Student: An aspartate sits among greasy side chains on one strand of this target, a DUF7878 domain-containing protein from Gammaproteobacteria.

The target sequence: MNSMPCEINFQIVDRPEEPLTKMALSQVDGRLQILNEGRLIFSEDDICLAEFAAQLSNWLNKDFPCKPFIHESMDYEEPFVIMADVVDNDITLSSPWWVEGISSPSIFKLNEFIDAVNLFLNKFEEELPNISSIY

The starting nanobody: QVQLQESGGGLVQAGGSLRLSCAASGSVSGLLKVGWYRQAPGKLRELVAAIFIGGETEYADSVKGRFTISRDNAKNTVYLQMNSLKAEDTAVYYCNAIQRGLGGADRYWGQGTQVTVSS

In silico complex, binder last:
């Protein structure tokens, strides 16, 4: 069985009422998991998923590849939860919330990480149609 | 604008030690991550070590146990203590920092400092 190079998986726990408004960005929470070659490196149940998706989408459209990505929220005590930085043809992922046993940064090929991000954004839109209109 | 100034590079015999410094100046508002990358001729840059705003550190497997990253917040300076140096540690070492900006995050690089380990 082939492991994907990078996987970004989610499960929505709290959904907003329809119709969607800008407030939905703060109202969609759930589980986020990241895997590197099938190995779990990040798993948290109380992630602000819509803020994460919006921040990823905006980074891809505005800041990629020249600036790093950060996932942050006023709901977190840490100043960031996930950071991604482009160095040459690689993405270095960093988090204060790595799963137990992960002590080195996770490095992905740039194209493999971007493919995982796009797949995540597409699946998130399938679960919440039109959420991207409020990013 | 943040400026990063590396110092401490040079020529050293195998088994020796060097201490690199990276001093941050300018519009420093709280560096989320400061790290060291290195690049040997004909190779891509690789992460060596990093220290995060909360104090957590990360190391490449090739340097664990030999290199130590540390921070002096009063001086906005990060240090890389390099012990038990090997010929394969020869490279240009670059300081790298990430800081929150107005619309996201900004990344800064130093000019690099040469470390040469002779046999």
């Amino acid at each position: 069985m082939n492991s994907m190079p990078c996987e970004i998986n989610f499960q929505i726990v709290d959904r907003p009422e329809e119709p969607l408004t800008k407030m939905a960005l703060s109202q969609v929470d759930g589980r986020l998991q990241i895997l590197n070659e099938g190995r779990l490196i990040f798993s948290e149940d109380d992630i602000c998923l819509a803020e994460f998706a919006a921040q990823l989408s905006n980074w891809l459209n505005k800041d990629f590849p020249c600036k790093p990505f950060i996932h942050e929220s006023m709901d977190y005590e840490e100043p960031f939860v996930i950071m991604a930085d482009v160095v040459d043809n690689d993405i270095t992922l960093s988090s204060p919330w790595w799963v137990e046993g992960i002590s080195s940064p996770s490095i992905f090929k740039l194209n493999e990480f971007i493919d995982a991000v796009n797949l995540f954004l597409n699946k998130f839109e399938e679960e919440l149609p039109n959420i991207s209109s409020i990013y | 604008q943040v400026q990063l100034q590396e110092s401490g590079g040079g020529l050293v015999q195998a088994g020796g030690s060097l201490r690199l410094s990276c001093a941050a100046s300018g519009s420093v508002s709280g560096l989320l991550k400061v790290g060291w990358y290195r690049q040997a001729p004909g190779k891509l840059r690789e992460l060596v070590a990093a220290i995060f705003i909360g104090g957590e550190t990360e190391y490449a497997d090739s340097v664990k146990g030999r290199f130590t990253i540390s921070r002096d917040n009063a001086k906005n300076t990060v240090y890389l203590q390099m012990n038990s140096l090997k010929a394969e540690d020869t490279a240009v070492y670059y300081c790298n920092a990430i800081q929150r900006g107005l619309g996201g995050a900004d990344r800064y690089w130093g000019q690099g400092t040469q470390v040469t380990v002779s046999s």

How does the binder meet that aspartate?

Tutor: Numbering each chain sequentially, it is the target's Asp85, flanked by Met83 and Val87. The binder covers that strand with its CDR loops and framework. Every structure and binding effect here is computed, and none is measured.

Student: Weaker or stronger: the binder with R107S, in CDR3?

Tutor: Stronger, by prediction, so it becomes the working design. Arg107 has a salt bridge to the target's Asp85 and a hydrogen bond to its Cys66 backbone. Serine gives up both and keeps only the packing on Pro68. The binder's Lys33 now pairs with Asp85, perhaps as a better partner.

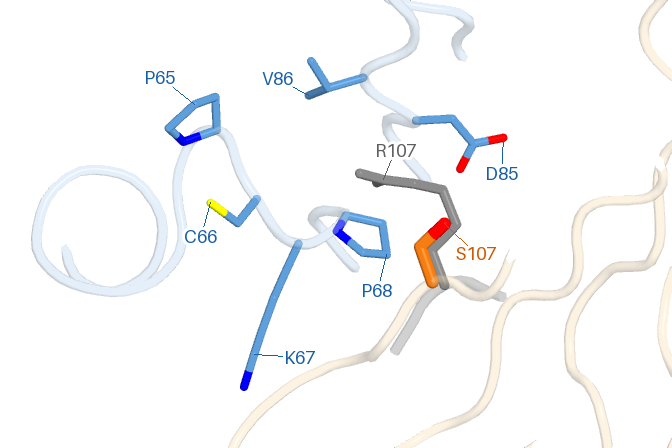
R107S near the target's Pro68 and Asp85, with the old side chain gray, the new one orange and target residues blue. Each close-up shows one of several predicted models, with close polar atoms joined by dashes; a bond that most other predictions lack is treated as absent in the text.

Student: Is K33Q, in CDR1, likely to gain or lose affinity?

Tutor: Likely to lose a great deal. Lys33 lies against the target's Met83 while pairing with Asp85. With neutral glutamine, no reliable pose emerges, suggesting that the charge matters.

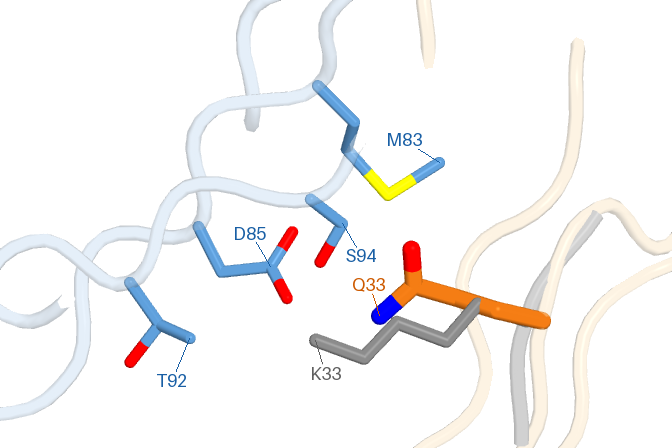
K33Q laid onto the earlier pose, near the target's Met83 and Asp85.

Student: If the working design acquires L32P next door, which way does binding move?

Tutor: Sharply downward, most likely. Leu32 rests on the target's Ile70 and Met83, whereas proline reaches only Phe80. New hydrogen bonds elsewhere apparently cannot replace that hydrophobic fit.

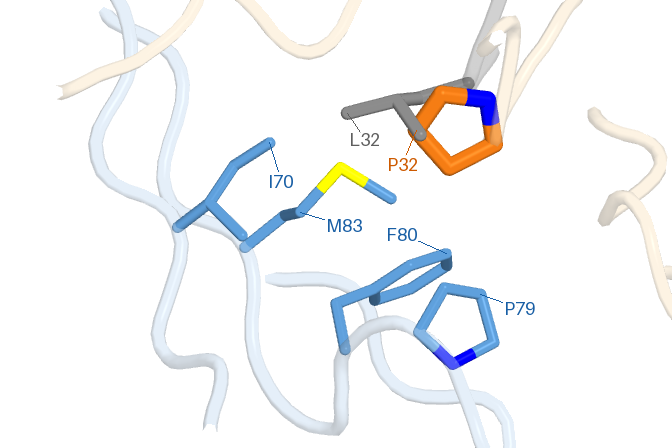
L32P beside the target's Ile70, Phe80 and Met83.

Student: Is E58K, in CDR2, likely to hurt the interaction?

Tutor: No, it should help, and it carries forward. Glu58 hydrogen-bonds to the target's Trp98 and touches Pro105. Lysine instead donates a hydrogen bond to the Ile102 backbone, while the binder's Leu32 gains Pro79 and Phe80. A positive charge may also suit this acidic target.

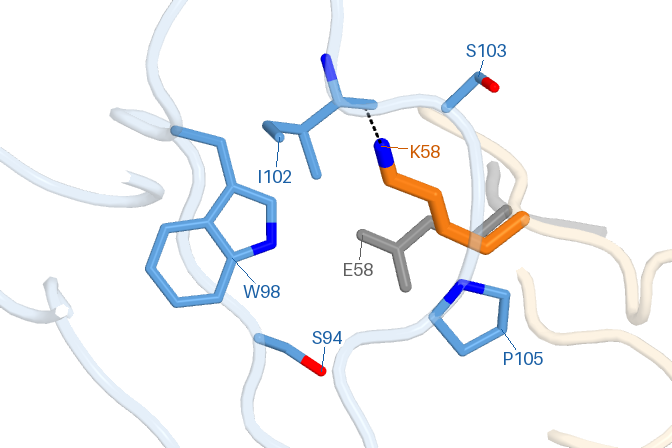
E58K near the target's Trp98, Ile102 and Pro105.

Student: Weaker or stronger with G104S, in CDR3?

Tutor: Predicted weaker. Gly104 only grazes the target's Ile70 and Glu72, and serine grazes Asp63 and Lys67 instead. Such faint contacts explain little.

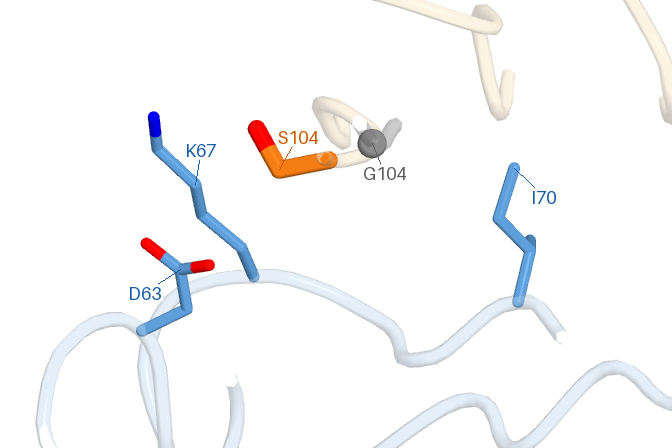
G104S near the target's Asp63, Lys67 and Ile70.

Student: Would G104A gain or lose affinity?

Tutor: It likely loses some too. Alanine brushes the same two residues as serine. Since polar and nonpolar replacements both fall behind, the loop may need glycine's backbone freedom.

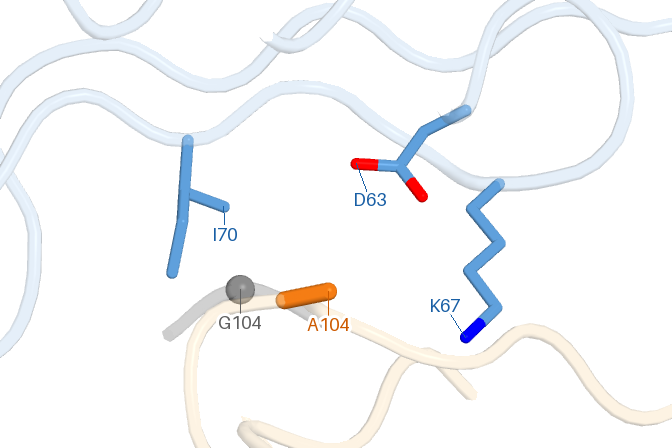
G104A near the target's Asp63, Lys67 and Ile70.

Student: Suppose CDR2 acquires E56K. Where does binding go?

Tutor: Far downward, in the prediction. Glu56 skims the target's Ser95 and Pro96. Lysine settles against Pro96 and hydrogen-bonds to its backbone, but the binder's Lys33 loses its bridge to Asp85, and Leu44 leaves Asp88 and Asn89. The local gain seems to cost more elsewhere.

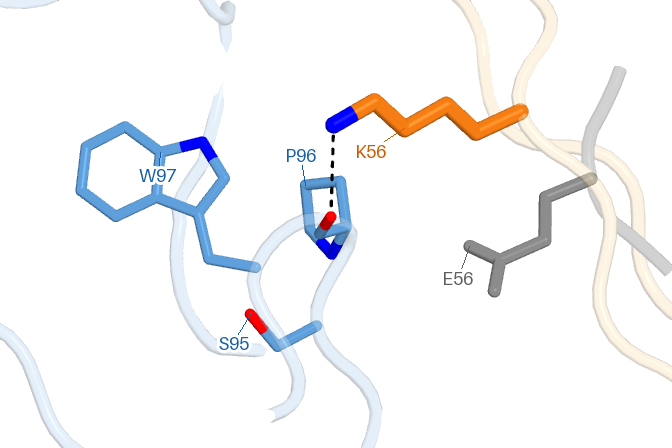
E56K beside the target's Ser95 and Pro96.

Student: Does D106T, in CDR3, hurt the interaction?

Tutor: Yes, it likely hurts badly. Asp106 forms a salt bridge with the target's Lys67, while uncharged threonine finds no lasting partner. The pose shifts and the Lys33 bridge goes too, so Asp106 may help hold the binder in register.

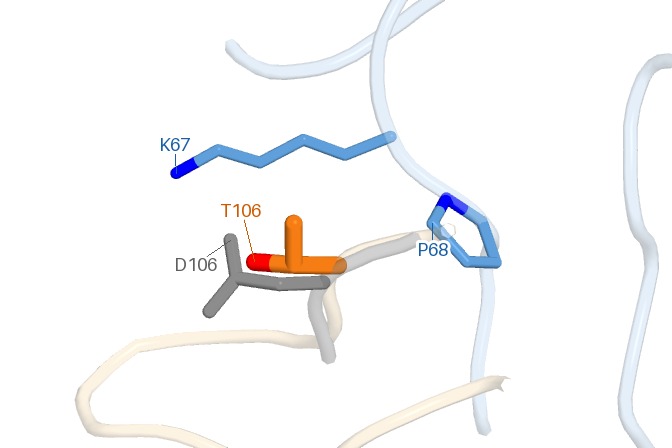
D106T near the target's Lys67 and Pro68.

Student: Weaker or stronger with S107K?

Tutor: Much weaker, as modelled. Serine touches only the target's Pro68. Lysine adds a salt bridge to Asp85 and a hydrogen bond to the Val86 backbone, though the binder's Lys58 loses Ile102. Serine outperforms both arginine and lysine, perhaps because a second cation crowds the site around Asp85.

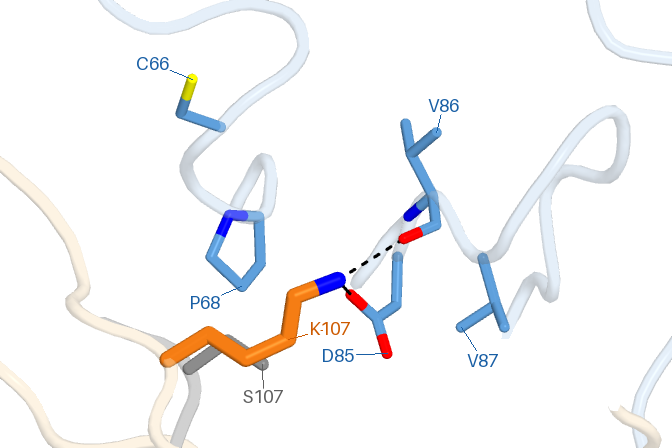
S107K near the target's Pro68, Asp85 and Val86.

Student: Is D106E likely to gain or lose affinity?

Tutor: Likely to lose heavily. Glutamate keeps the bridge to the target's Lys67, so the contacts don't explain the drop well. Alongside threonine, it suggests that both charge and length matter here.

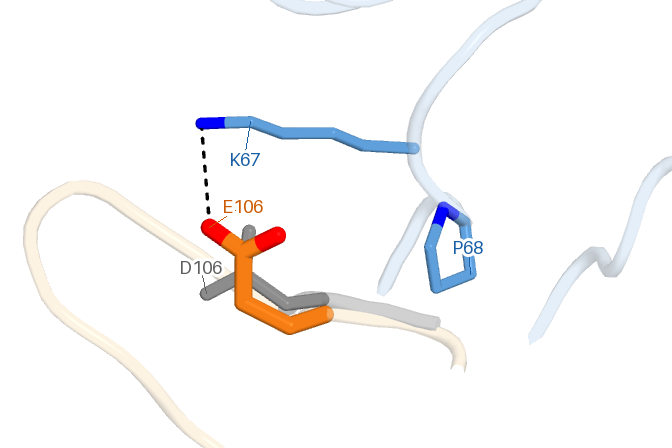
D106E beside the target's Lys67 and Pro68.

Student: If CDR2 takes F52E, which way does binding move?

Tutor: Steeply downward, most likely. Phe52 lies against the target's Phe80 and Ser94. With glutamate the binder docks differently, and the new side chain merely skirts Glu77. A charge is probably a poor substitute for ring-to-ring packing.

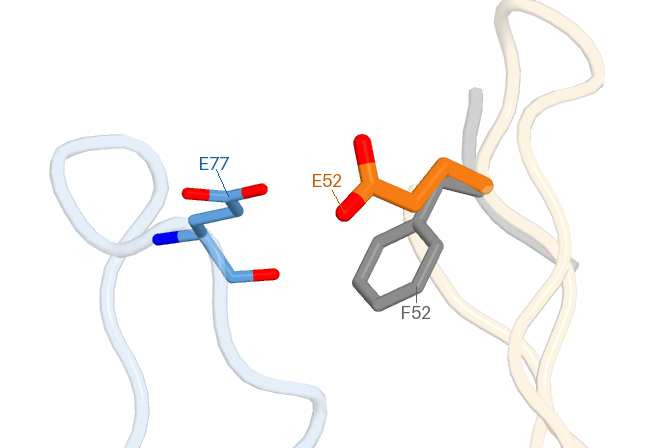
F52E near the target's Glu77, with the old binder laid onto the new pose.

Student: Is R100L, in CDR3, likely to do harm?

Tutor: Yes, a large loss is expected. Arg100 pairs with the target's Glu72. Leucine cannot, and it ends up on Pro68, Met83 and Asp85 in a different pose. That salt bridge may help orient the loop.

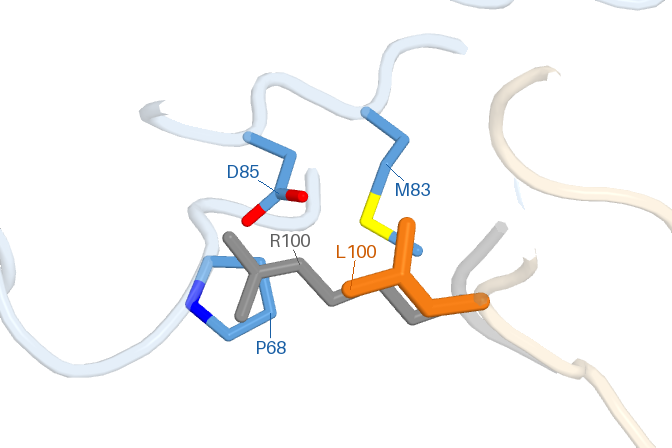
R100L near the target's Pro68, Met83 and Asp85, with the old binder laid onto the new pose.

Student: Weaker or stronger with F52Y?

Tutor: Weaker by prediction, though less so than with glutamate. Tyrosine still touches the target's Ser94 and adds a hydrogen bond to it, but loses Phe80. Both replacements give up that aromatic contact, which seems worth more than the new bond.

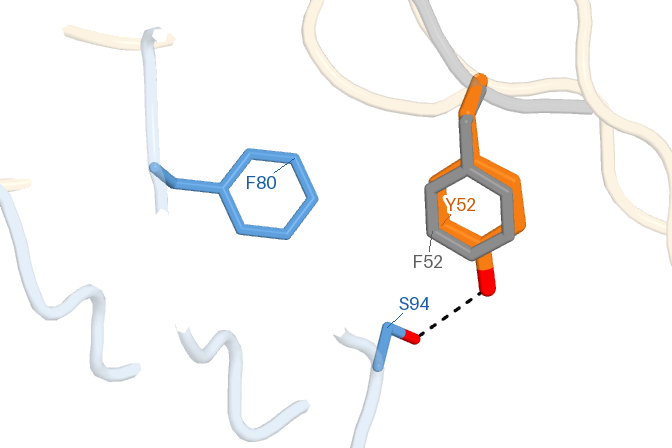
F52Y beside the target's Phe80 and Ser94.

Student: Would L32M gain or lose affinity?

Tutor: It likely loses a lot. Leu32 by now touches the target's Ile70, Pro79, Phe80 and Met83. Methionine keeps Pro79 and Phe80 but, like proline, misses Ile70 and Met83. Leucine's branched shape appears to matter as well as its greasiness.

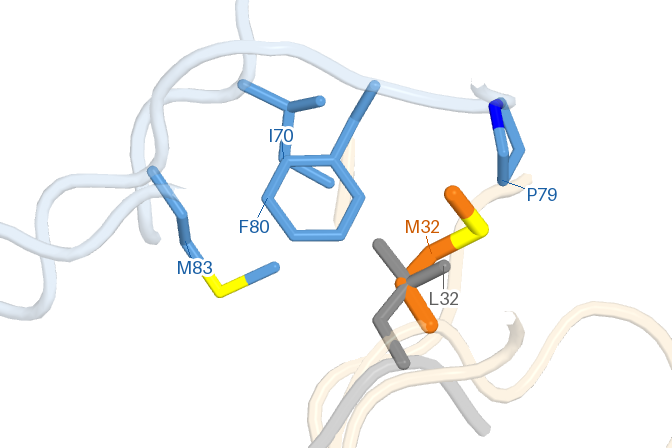
L32M among the target's Ile70, Pro79, Phe80 and Met83.

Student: If the working design acquires R100K, where does binding go?

Tutor: Upward, most likely, and the mutation is kept. Lysine preserves the bridge to the target's Glu72, lies along Ile70 and Pro79, and hydrogen-bonds to the Pro79 backbone. Its slimmer tip may fit better than arginine's.

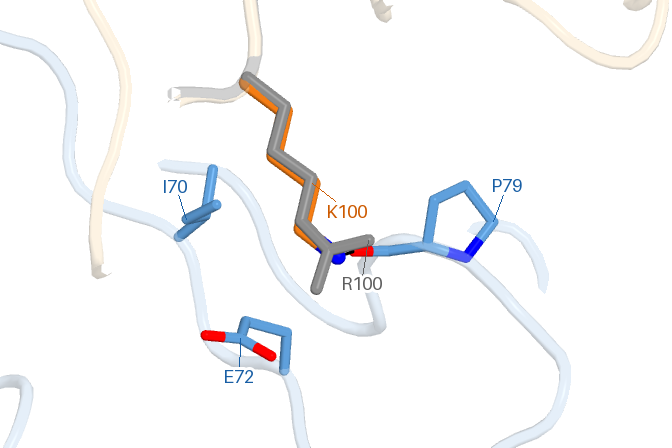
R100K beside the target's Ile70, Glu72 and Pro79.

Student: Does K33S hurt the interaction?

Tutor: Yes, severely, according to the prediction. Serine hardly reaches the target's Met83 and cannot form the salt bridge with Asp85. The binder's Tyr37 loses its hydrogen bond to Asp85 as well. As with glutamine, a neutral residue seems inadequate.

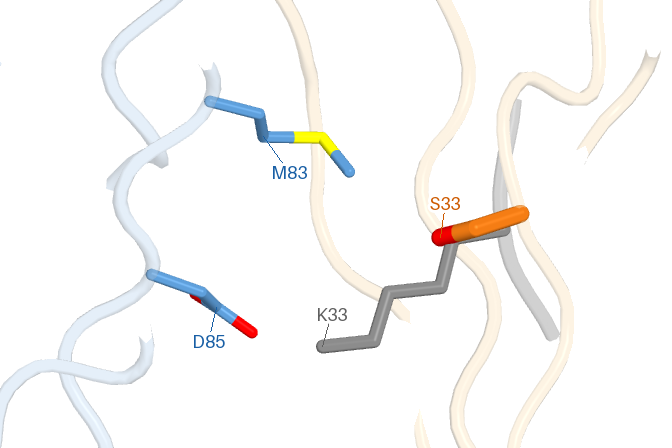
K33S near the target's Met83 and Asp85.

Student: Weaker or stronger with K100E?

Tutor: Much weaker, as computed. Lysine's salt bridge, packing and backbone bond all disappear, and glutamate puts a negative charge beside the target's Glu72. The two presumably repel.

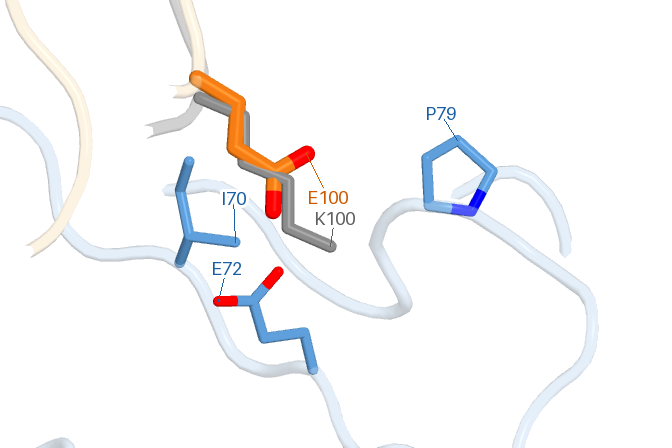
K100E near the target's Ile70, Glu72 and Pro79.

Student: Which candidate is best overall?

Tutor: The one combining R107S, E58K and R100K. It is predicted to bind far better than the start, with a confidently modelled interface.

Its sequence: QVQLQESGGGLVQAGGSLRLSCAASGSVSGLLKVGWYRQAPGKLRELVAAIFIGGETKYADSVKGRFTISRDNAKNTVYLQMNSLKAEDTAVYYCNAIQKGLGGADSYWGQGTQVTVSS

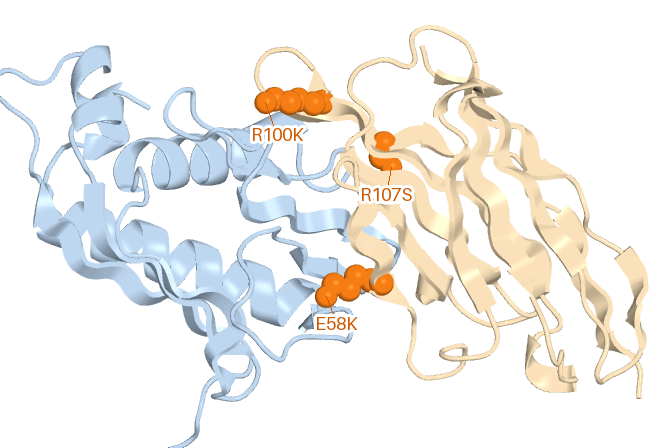
The final complex, with the target pale blue, the binder pale orange and the mutated side chains as orange spheres.

Student: So what does this target want from a binder?

Tutor: The predictions favor a close hydrophobic fit ringed by well-placed charges. The binder's Leu32 covers the target's Ile70, Pro79, Phe80 and Met83, and its Phe52 meets Phe80. Its Lys33 pairs with the target's Asp85, Lys100 with Glu72, and the short Asp106 with Lys67. Lys58 reaches the target's Ile102 backbone. Framework residues Tyr37, Leu44, Arg45 and Trp109 cover the stretch from Val87 to Asn89, though no candidate tests them.

They also favor glycine at binder position 104 and a small serine at 107. They disfavor neutral residues at 33, loss of the positive charge at 100, polar groups at 52, lysine at 56 and long cations at 107. Even conservative swaps at 32 and 106 are predicted to be costly, and an added salt bridge or hydrogen bond is no guarantee of improvement.